User: The target is a NIPSNAP family protein from an Oscillospiraceae bacterium: MMYEVRIYRAKEGKFDKICNRFSDGTLRIFEKLNIEVTDFWIDKNKGVLVYVCKFDDIADQAKKWGLFSGDPEWKDLKMKSEENGPLLESIESFNMERAPFFNSK

The binder is a nanobody, starting from this sequence: EVQLVESGGGLVQTGDSLRLSCAASGSTSIIYAMAWFRQAPGKQRELVARVTNNGSTEYADFAKVRFTISRDTAKQTVYLQMSSLRPEDTAVYYCAVGDDDGFYWGQGTQVTVSS

Modelled complex:
């Protein structure tokens, strides 16, 4: 059991558009592909999104992201959302395990 | 879309070292992780090592001692230094990249280790 924390930083003026891309389609595509999102947070003032995905292991992670990158709905959604330029300044990814000293059940 | 060019594979003898390299290129891509996987004949593709844009690394158990992943951020290039090679390391080694589109594989480079 592993978790991936993803930190997106939006380009100036693009924060609402990246949020809308998640709500209008990306989260549903994650559900379709069995990419479980356990937590999602935003900082409107800094244009930052943080979300956590859960995977069985690294092989599962690589498989599911591969399915995502090849998904026609995602390709169309990304292309349309970025027709006026890229939305993201940066992405960070951290593979993590649940901390043994905290039970957030 | 990211384009991946792998190099450095070849035929070597048990105990030898090899260094694999993979250059990633492509407009508008945000690469957050680079990795090496390998696939031996008749087996599933498996992780060898992974490095994130923050410098965190992860290794398969078989690679922890003998292999080192590193990257050159300026060149968007990932390396795999393999030492003390064994016949069971014989496989096609694939570069992989995670970016804002998803996850992609290179064409692979053959590593063959003879006894």
């Amino acid at each position: 059991m592993m978790y991936e924390v993803r930190i997106y930083r939006a380009k100036e003026g693009k924060f609402d558009k990246i949020c809308n891309r998640f709500s209008d389609g990306t989260l549903r595509i994650f559900e379709k592909l069995n990419i479980e999102v356990t937590d999602f947070w935003i900082d409107k003032n800094k244009g930052v999104l943080v979300y956590v995905c859960k995977f069985d292991d690294i092989a599962d992670q690589a498989k599911k992201w591969g399915l995502f990158s090849g998904d026609p709905e995602w390709k169309d959604l990304k292309m349309k959302s970025e027709e006026n330029g890229p939305l993201l300044e940066s992405i960070e990814s951290f593979n993590m395990e649940r901390a043994p000293f905290f039970n957030s059940k | 879309e990211v384009q991946l060019v792998e190099s450095g594979g070849g035929l070597v003898q048990t105990g030898d070292s090899l260094r694999l390299s993979c250059a990633a290129s492509g407009s508008t891509s945000i690469i957050y992780a680079m990795a090496w996987f390998r696939q031996a004949p008749g087996k599933q593709r498996e992780l060898v090592a992974r490095v994130t844009n923050n410098g965190s690394t992860e290794y398969a158990d078989f690679a922890k001692v003998r292999f080192t992943i590193s990257r050159d951020t300026a060149k968007q290039t990932v390396y795999l230094q393999m030492s003390s090679l064994r016949p069971e390391d014989t496989a096609v080694y694939y570069c992989a990249v995670g970016d804002d589109d998803g996850f992609y594989w290179g064409q692979g480079t053959q590593v063959t280790v003879s006894s």

How does it sit?

Expert: The binder's Ile30 and Tyr32, in CDR1, rest on the target strand around Ile91, and CDR2 hydrogen-bonds along that strand. CDR3 lies against helical target residues from Ala62 to Lys78, while framework residues Phe37 and Leu47 cover the target's Ala62 and Ile58. Numbering is sequential along each chain. All structures and binding outcomes here are computed predictions, not measurements.

User: The first trial pairs Arg50→Ile with Phe103→Ile. Is the association less stable?

Expert: Yes, it is predicted to be less stable. Ile103 keeps the contacts with target Ala62, Trp65 and Ser69, but CDR2 loses its hydrogen bonds to target Ile91, Ser93 and Asn95. That may be the cost, though the swaps cannot be separated.

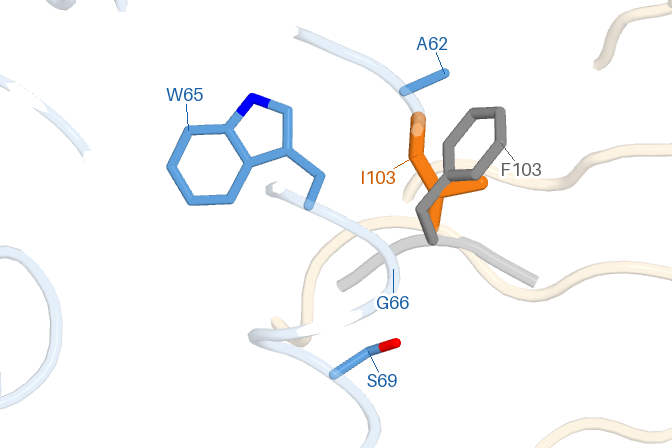
Phe103→Ile beside target Ala62, Trp65 and Ser69, with the old side chain gray, the new one orange and the target blue. These views use one predicted model apiece and draw its polar contacts as dashes; a bond that most other predictions lack is treated as absent in the text.

User: What is the expected outcome of Phe103→Pro against the parent, the best design so far?

Expert: Binding is likely much impaired, and no reliable pose emerges. Proline lacks an amide hydrogen and restricts the backbone, which probably disrupts this residue's backbone bond to target Ser69.

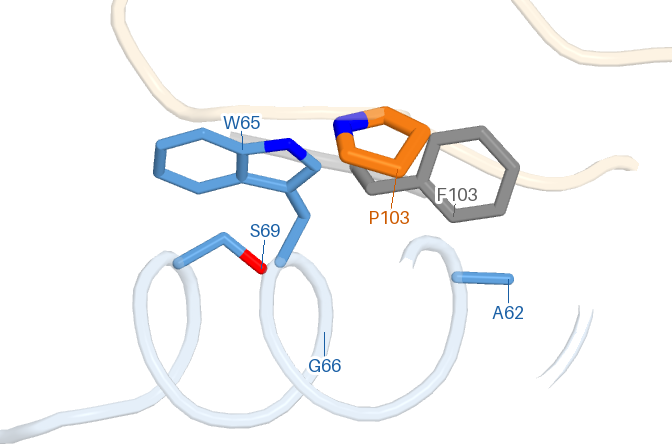
Phe103→Pro near target Ala62, Trp65 and Ser69.

User: Does the binder attach better after Asp101→Gly?

Expert: Yes, it is predicted to, and this becomes the parent. Position 101 gives up contacts with target Trp74 and Lys78, including a salt bridge, for a backbone-to-backbone bond with Ser69. The binder's Asp100 gains target Tyr8 and Arg21, and Asp99's backbone reaches target Arg6. Glycine may let CDR3 settle more favorably.

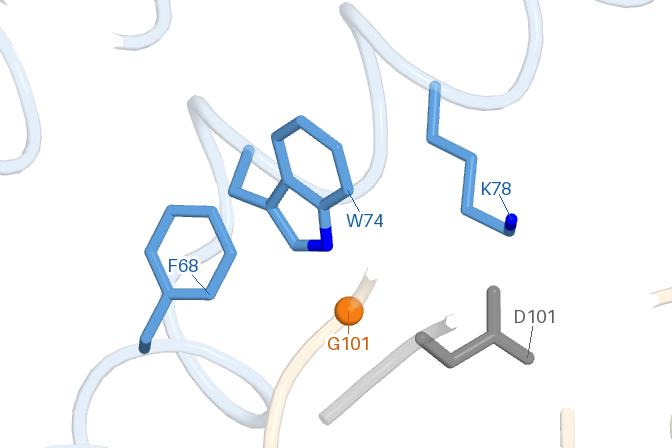
Asp101→Gly with target Phe68, Trp74 and Lys78.

User: Is Asp100→Trp worth synthesizing for tighter binding?

Expert: No, predicted binding is far worse, with no dependable pose. Asp100 pairs with target Arg21 and Lys78, and a bulky, neutral ring cannot replace those salt bridges.

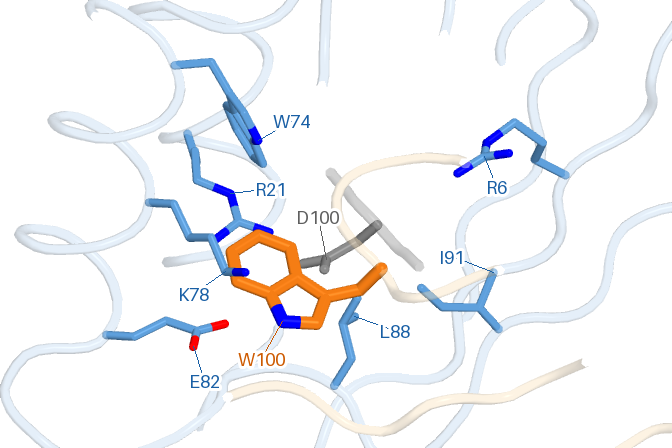
Asp100→Trp among target Arg21, Lys78, Glu82 and Leu88.

User: What would you expect from Tyr104→Trp?

Expert: Expect weaker binding. Both of these CDR3 rings lie against target Ser69, so the contacts don't explain the drop.

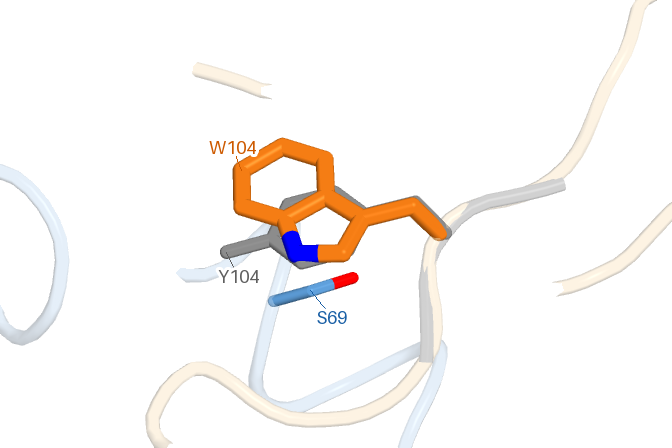
Tyr104→Trp beside target Ser69.

User: Do Ile30→Leu and Asp99→Ser together destabilize the complex?

Expert: No, modelled stability is about the same, and the parent stays. Leu30 still lies along the target strand at Ser90 and Ile91. Ser99 only grazes target Arg6 and Ile91, so the former backbone bond to Arg6 seems dispensable in this pairing.

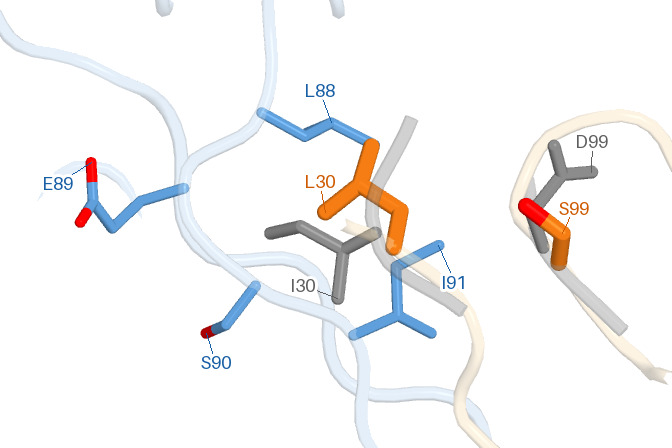
Ile30→Leu and Asp99→Ser, with target Leu88 through Ile91.

User: How does Tyr104→His compare with the parent?

Expert: Binding is likely improved, and His104 is carried forward. Its partner is still target Ser69. Since histidine beats tyrosine and tryptophan trails it, a smaller ring may fit better.

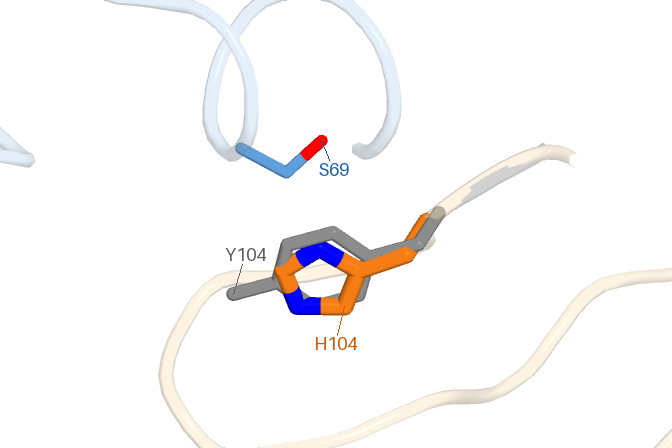
Tyr104→His beside target Ser69.

User: Does Ile30→Arg help it attach?

Expert: No, it is predicted to attach less well. Isoleucine covers target Leu88 through Ile91, whereas arginine keeps only Leu88. The binder's Ser29 also loses a hydrogen bond to target Lys78. This patch appears to prefer a compact hydrophobic side chain.

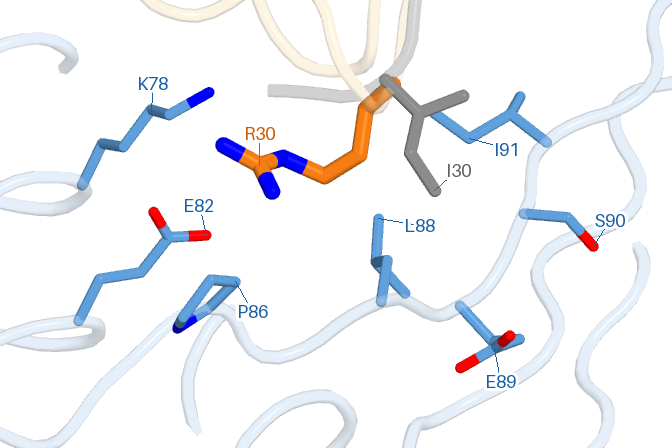
Ile30→Arg near target Lys78, Glu82 and Leu88 through Ile91.

User: Would Asn54→Arg with Phe103→Leu be worth making?

Expert: Yes, predicted binding improves, and both swaps enter the parent. In CDR2, Asn54 has no lasting partner, while Arg54 forms a salt bridge with target Glu92. Leu103 preserves phenylalanine's contacts with target Ala62, Trp65 and Ser69. The new charge pair is a plausible cause, but neither swap is tested alone.

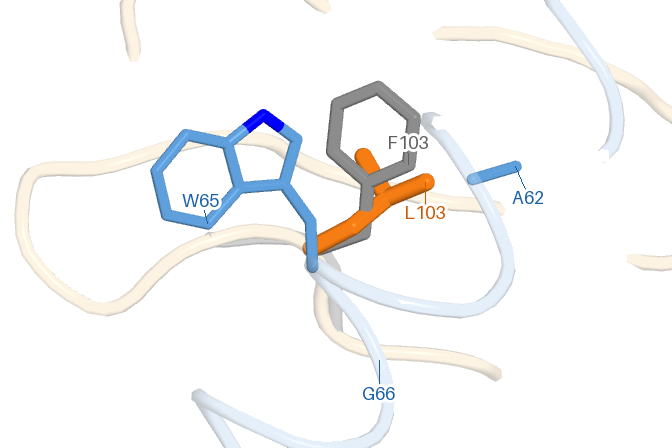
Phe103→Leu against target Ala62, Trp65 and Gly66.

User: What should I expect from Asp99→Pro?

Expert: Expect much weaker binding, with no convincing pose. The variant with Ser99 tolerates losing the bond to target Arg6, so the likelier problem is proline constraining the CDR3 backbone.

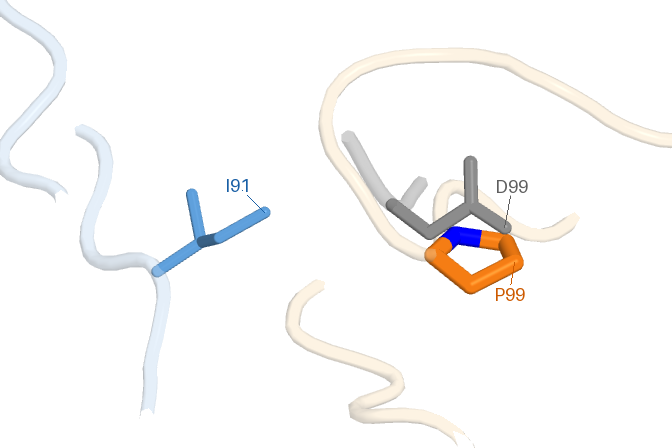
Asp99→Pro near target Ile91.

User: Does Gly102→Val make the association less stable?

Expert: Yes, far less stable in the prediction, and the pose becomes uncertain. Gly102 just brushes target Arg6, Trp65, Phe68 and Ser69. A branched side chain may crowd them or prevent a turn that glycine allows.

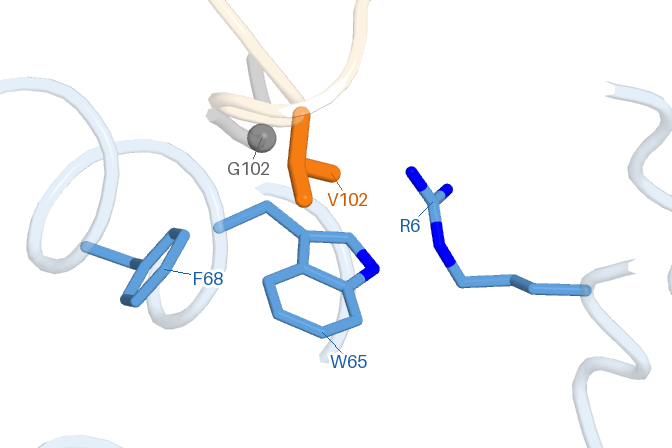
Gly102→Val among target Arg6, Trp65 and Phe68.

User: What is the expected result of Tyr32→Phe?

Expert: Binding is likely comparable, so Tyr32 stays. Removing the hydroxyl ends the hydrogen bond to target Arg6, but the ring sits against Arg6, Ile91 and Ser93. Ring packing seems to matter more than that bond.

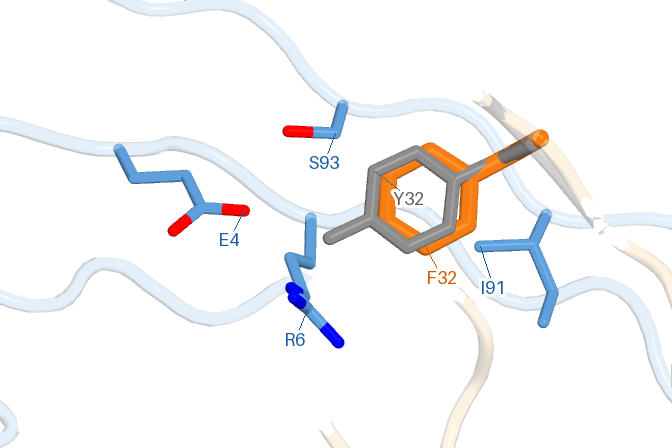
Tyr32→Phe with target Glu4, Arg6, Ile91 and Ser93.

User: Does it attach better with Gly101→Asn?

Expert: No, modelled attachment is weaker. Asparagine hydrogen-bonds to target Trp74 and Lys78, much where the original aspartate sits, and the backbone bond to Ser69 disappears. The binder's Glu1, Ser29 and Asp99 lose polar contacts too, which the new bonds apparently fail to repay.

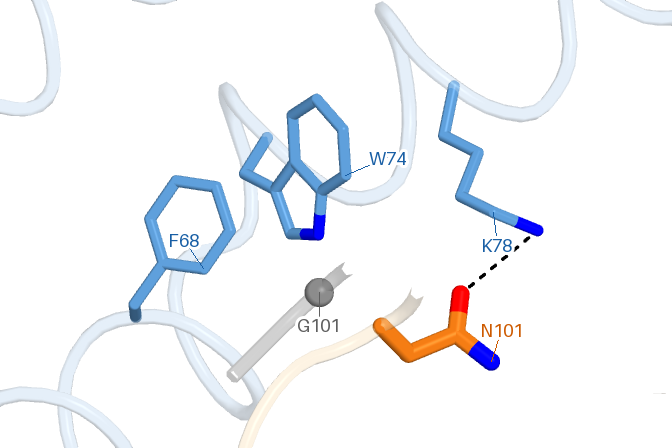
Gly101→Asn with target Phe68, Trp74 and Lys78.

User: Is Leu103→Tyr worth synthesizing?

Expert: Probably not, as predicted binding is about unchanged. Tyrosine keeps the packing on target Ala62 and Trp65 and the backbone bonds to Trp65 and Ser69. The site seems to accept either an aliphatic or an aromatic group.

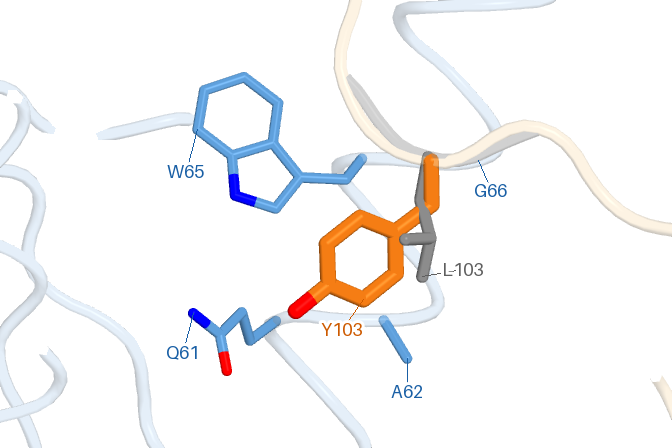
Leu103→Tyr against target Gln61, Ala62 and Trp65.

User: What would Gly102→His with Leu103→Met do?

Expert: Expect far weaker binding. His102 adds hydrogen bonds to target Arg6 and Tyr51 and presses against Trp65 and Phe68. However, Met103 loses the backbone bond to target Trp65, and Gly101 the one to Ser69. Given the valine result, I suspect a side chain at 102 displaces the loop, though methionine may contribute.

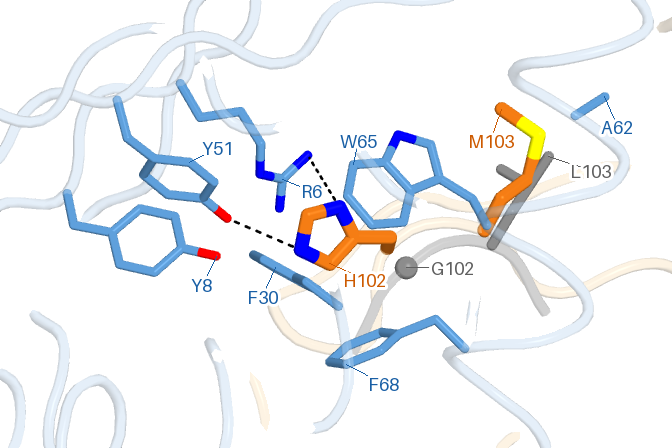
Gly102→His and Leu103→Met among target Arg6, Tyr51, Ala62, Trp65 and Phe68.

User: Does Asp100→Tyr destabilize the association?

Expert: Yes, the predicted loss is large. Tyrosine packs broadly and hydrogen-bonds to target Glu82, removing a clash of like charges, but forfeits the salt bridges to Arg21 and Lys78. Those appear to be worth more than the added surface.

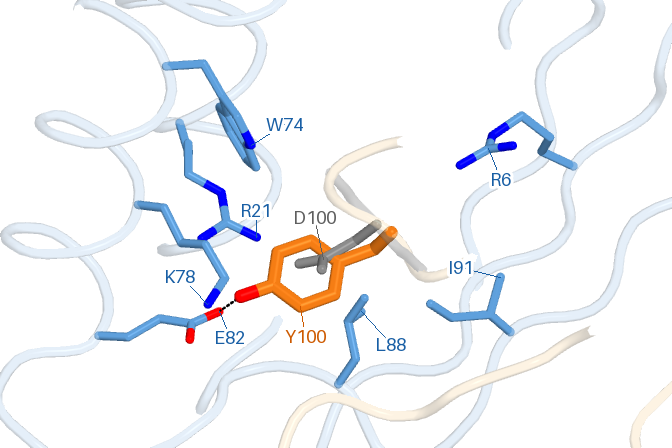
Asp100→Tyr among target Arg21, Trp74, Lys78 and Glu82.

User: How does Asp100→Trp fare on the current parent?

Expert: Binding is likely much impaired, again without a reliable pose. The swaps adopted since do not appear to make up for losing the charge pairs with target Arg21 and Lys78.

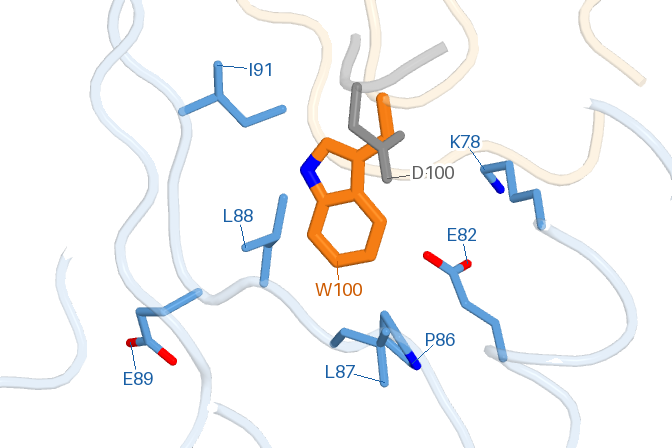
Asp100→Trp near target Lys78, Glu82, Leu88 and Ile91.

User: Does Gly101→Leu improve attachment?

Expert: No, it is predicted to attach about as before, so Gly101 stays. Like asparagine, leucine trades the backbone bond to target Ser69 for one to Trp74, but it packs more widely, across Ser69, Trp74, Lys75 and Lys78. That may offset the loss.

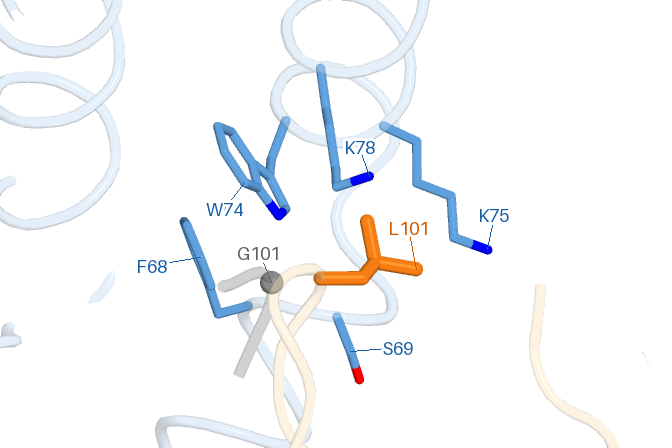
Gly101→Leu against target Ser69, Trp74, Lys75 and Lys78.

User: Which design is best overall?

Expert: The one carrying Asn54→Arg, Asp101→Gly, Phe103→Leu and Tyr104→His. It has a confidently modelled interface and is predicted to bind far better than the start.

Its sequence is: EVQLVESGGGLVQTGDSLRLSCAASGSTSIIYAMAWFRQAPGKQRELVARVTNRGSTEYADFAKVRFTISRDTAKQTVYLQMSSLRPEDTAVYYCAVGDDGGLHWGQGTQVTVSS

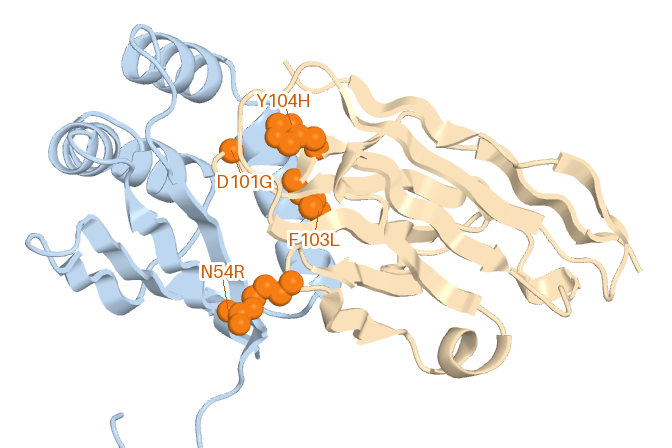
The final complex, with the target pale blue, the binder pale orange and the changed side chains as orange spheres.

User: What does this target want from a binder?

Expert: The predictions favor an interface centered on CDR3. Keep Asp100 between target Arg21 and Lys78, and glycine at 102. Position 101 does best with glycine or leucine. At 103, leucine, tyrosine or phenylalanine can cover target Ala62 and Trp65 while the backbone bonds to Ser69. At 104, histidine is preferred to larger rings.

Along the target strand, they favor isoleucine or perhaps leucine at 30, an aromatic ring at 32, and possibly arginine at 54 facing target Glu92. They disfavor proline at 99 or 103, aromatics at 100, aspartate or asparagine at 101, bulk at 102 and arginine at 30.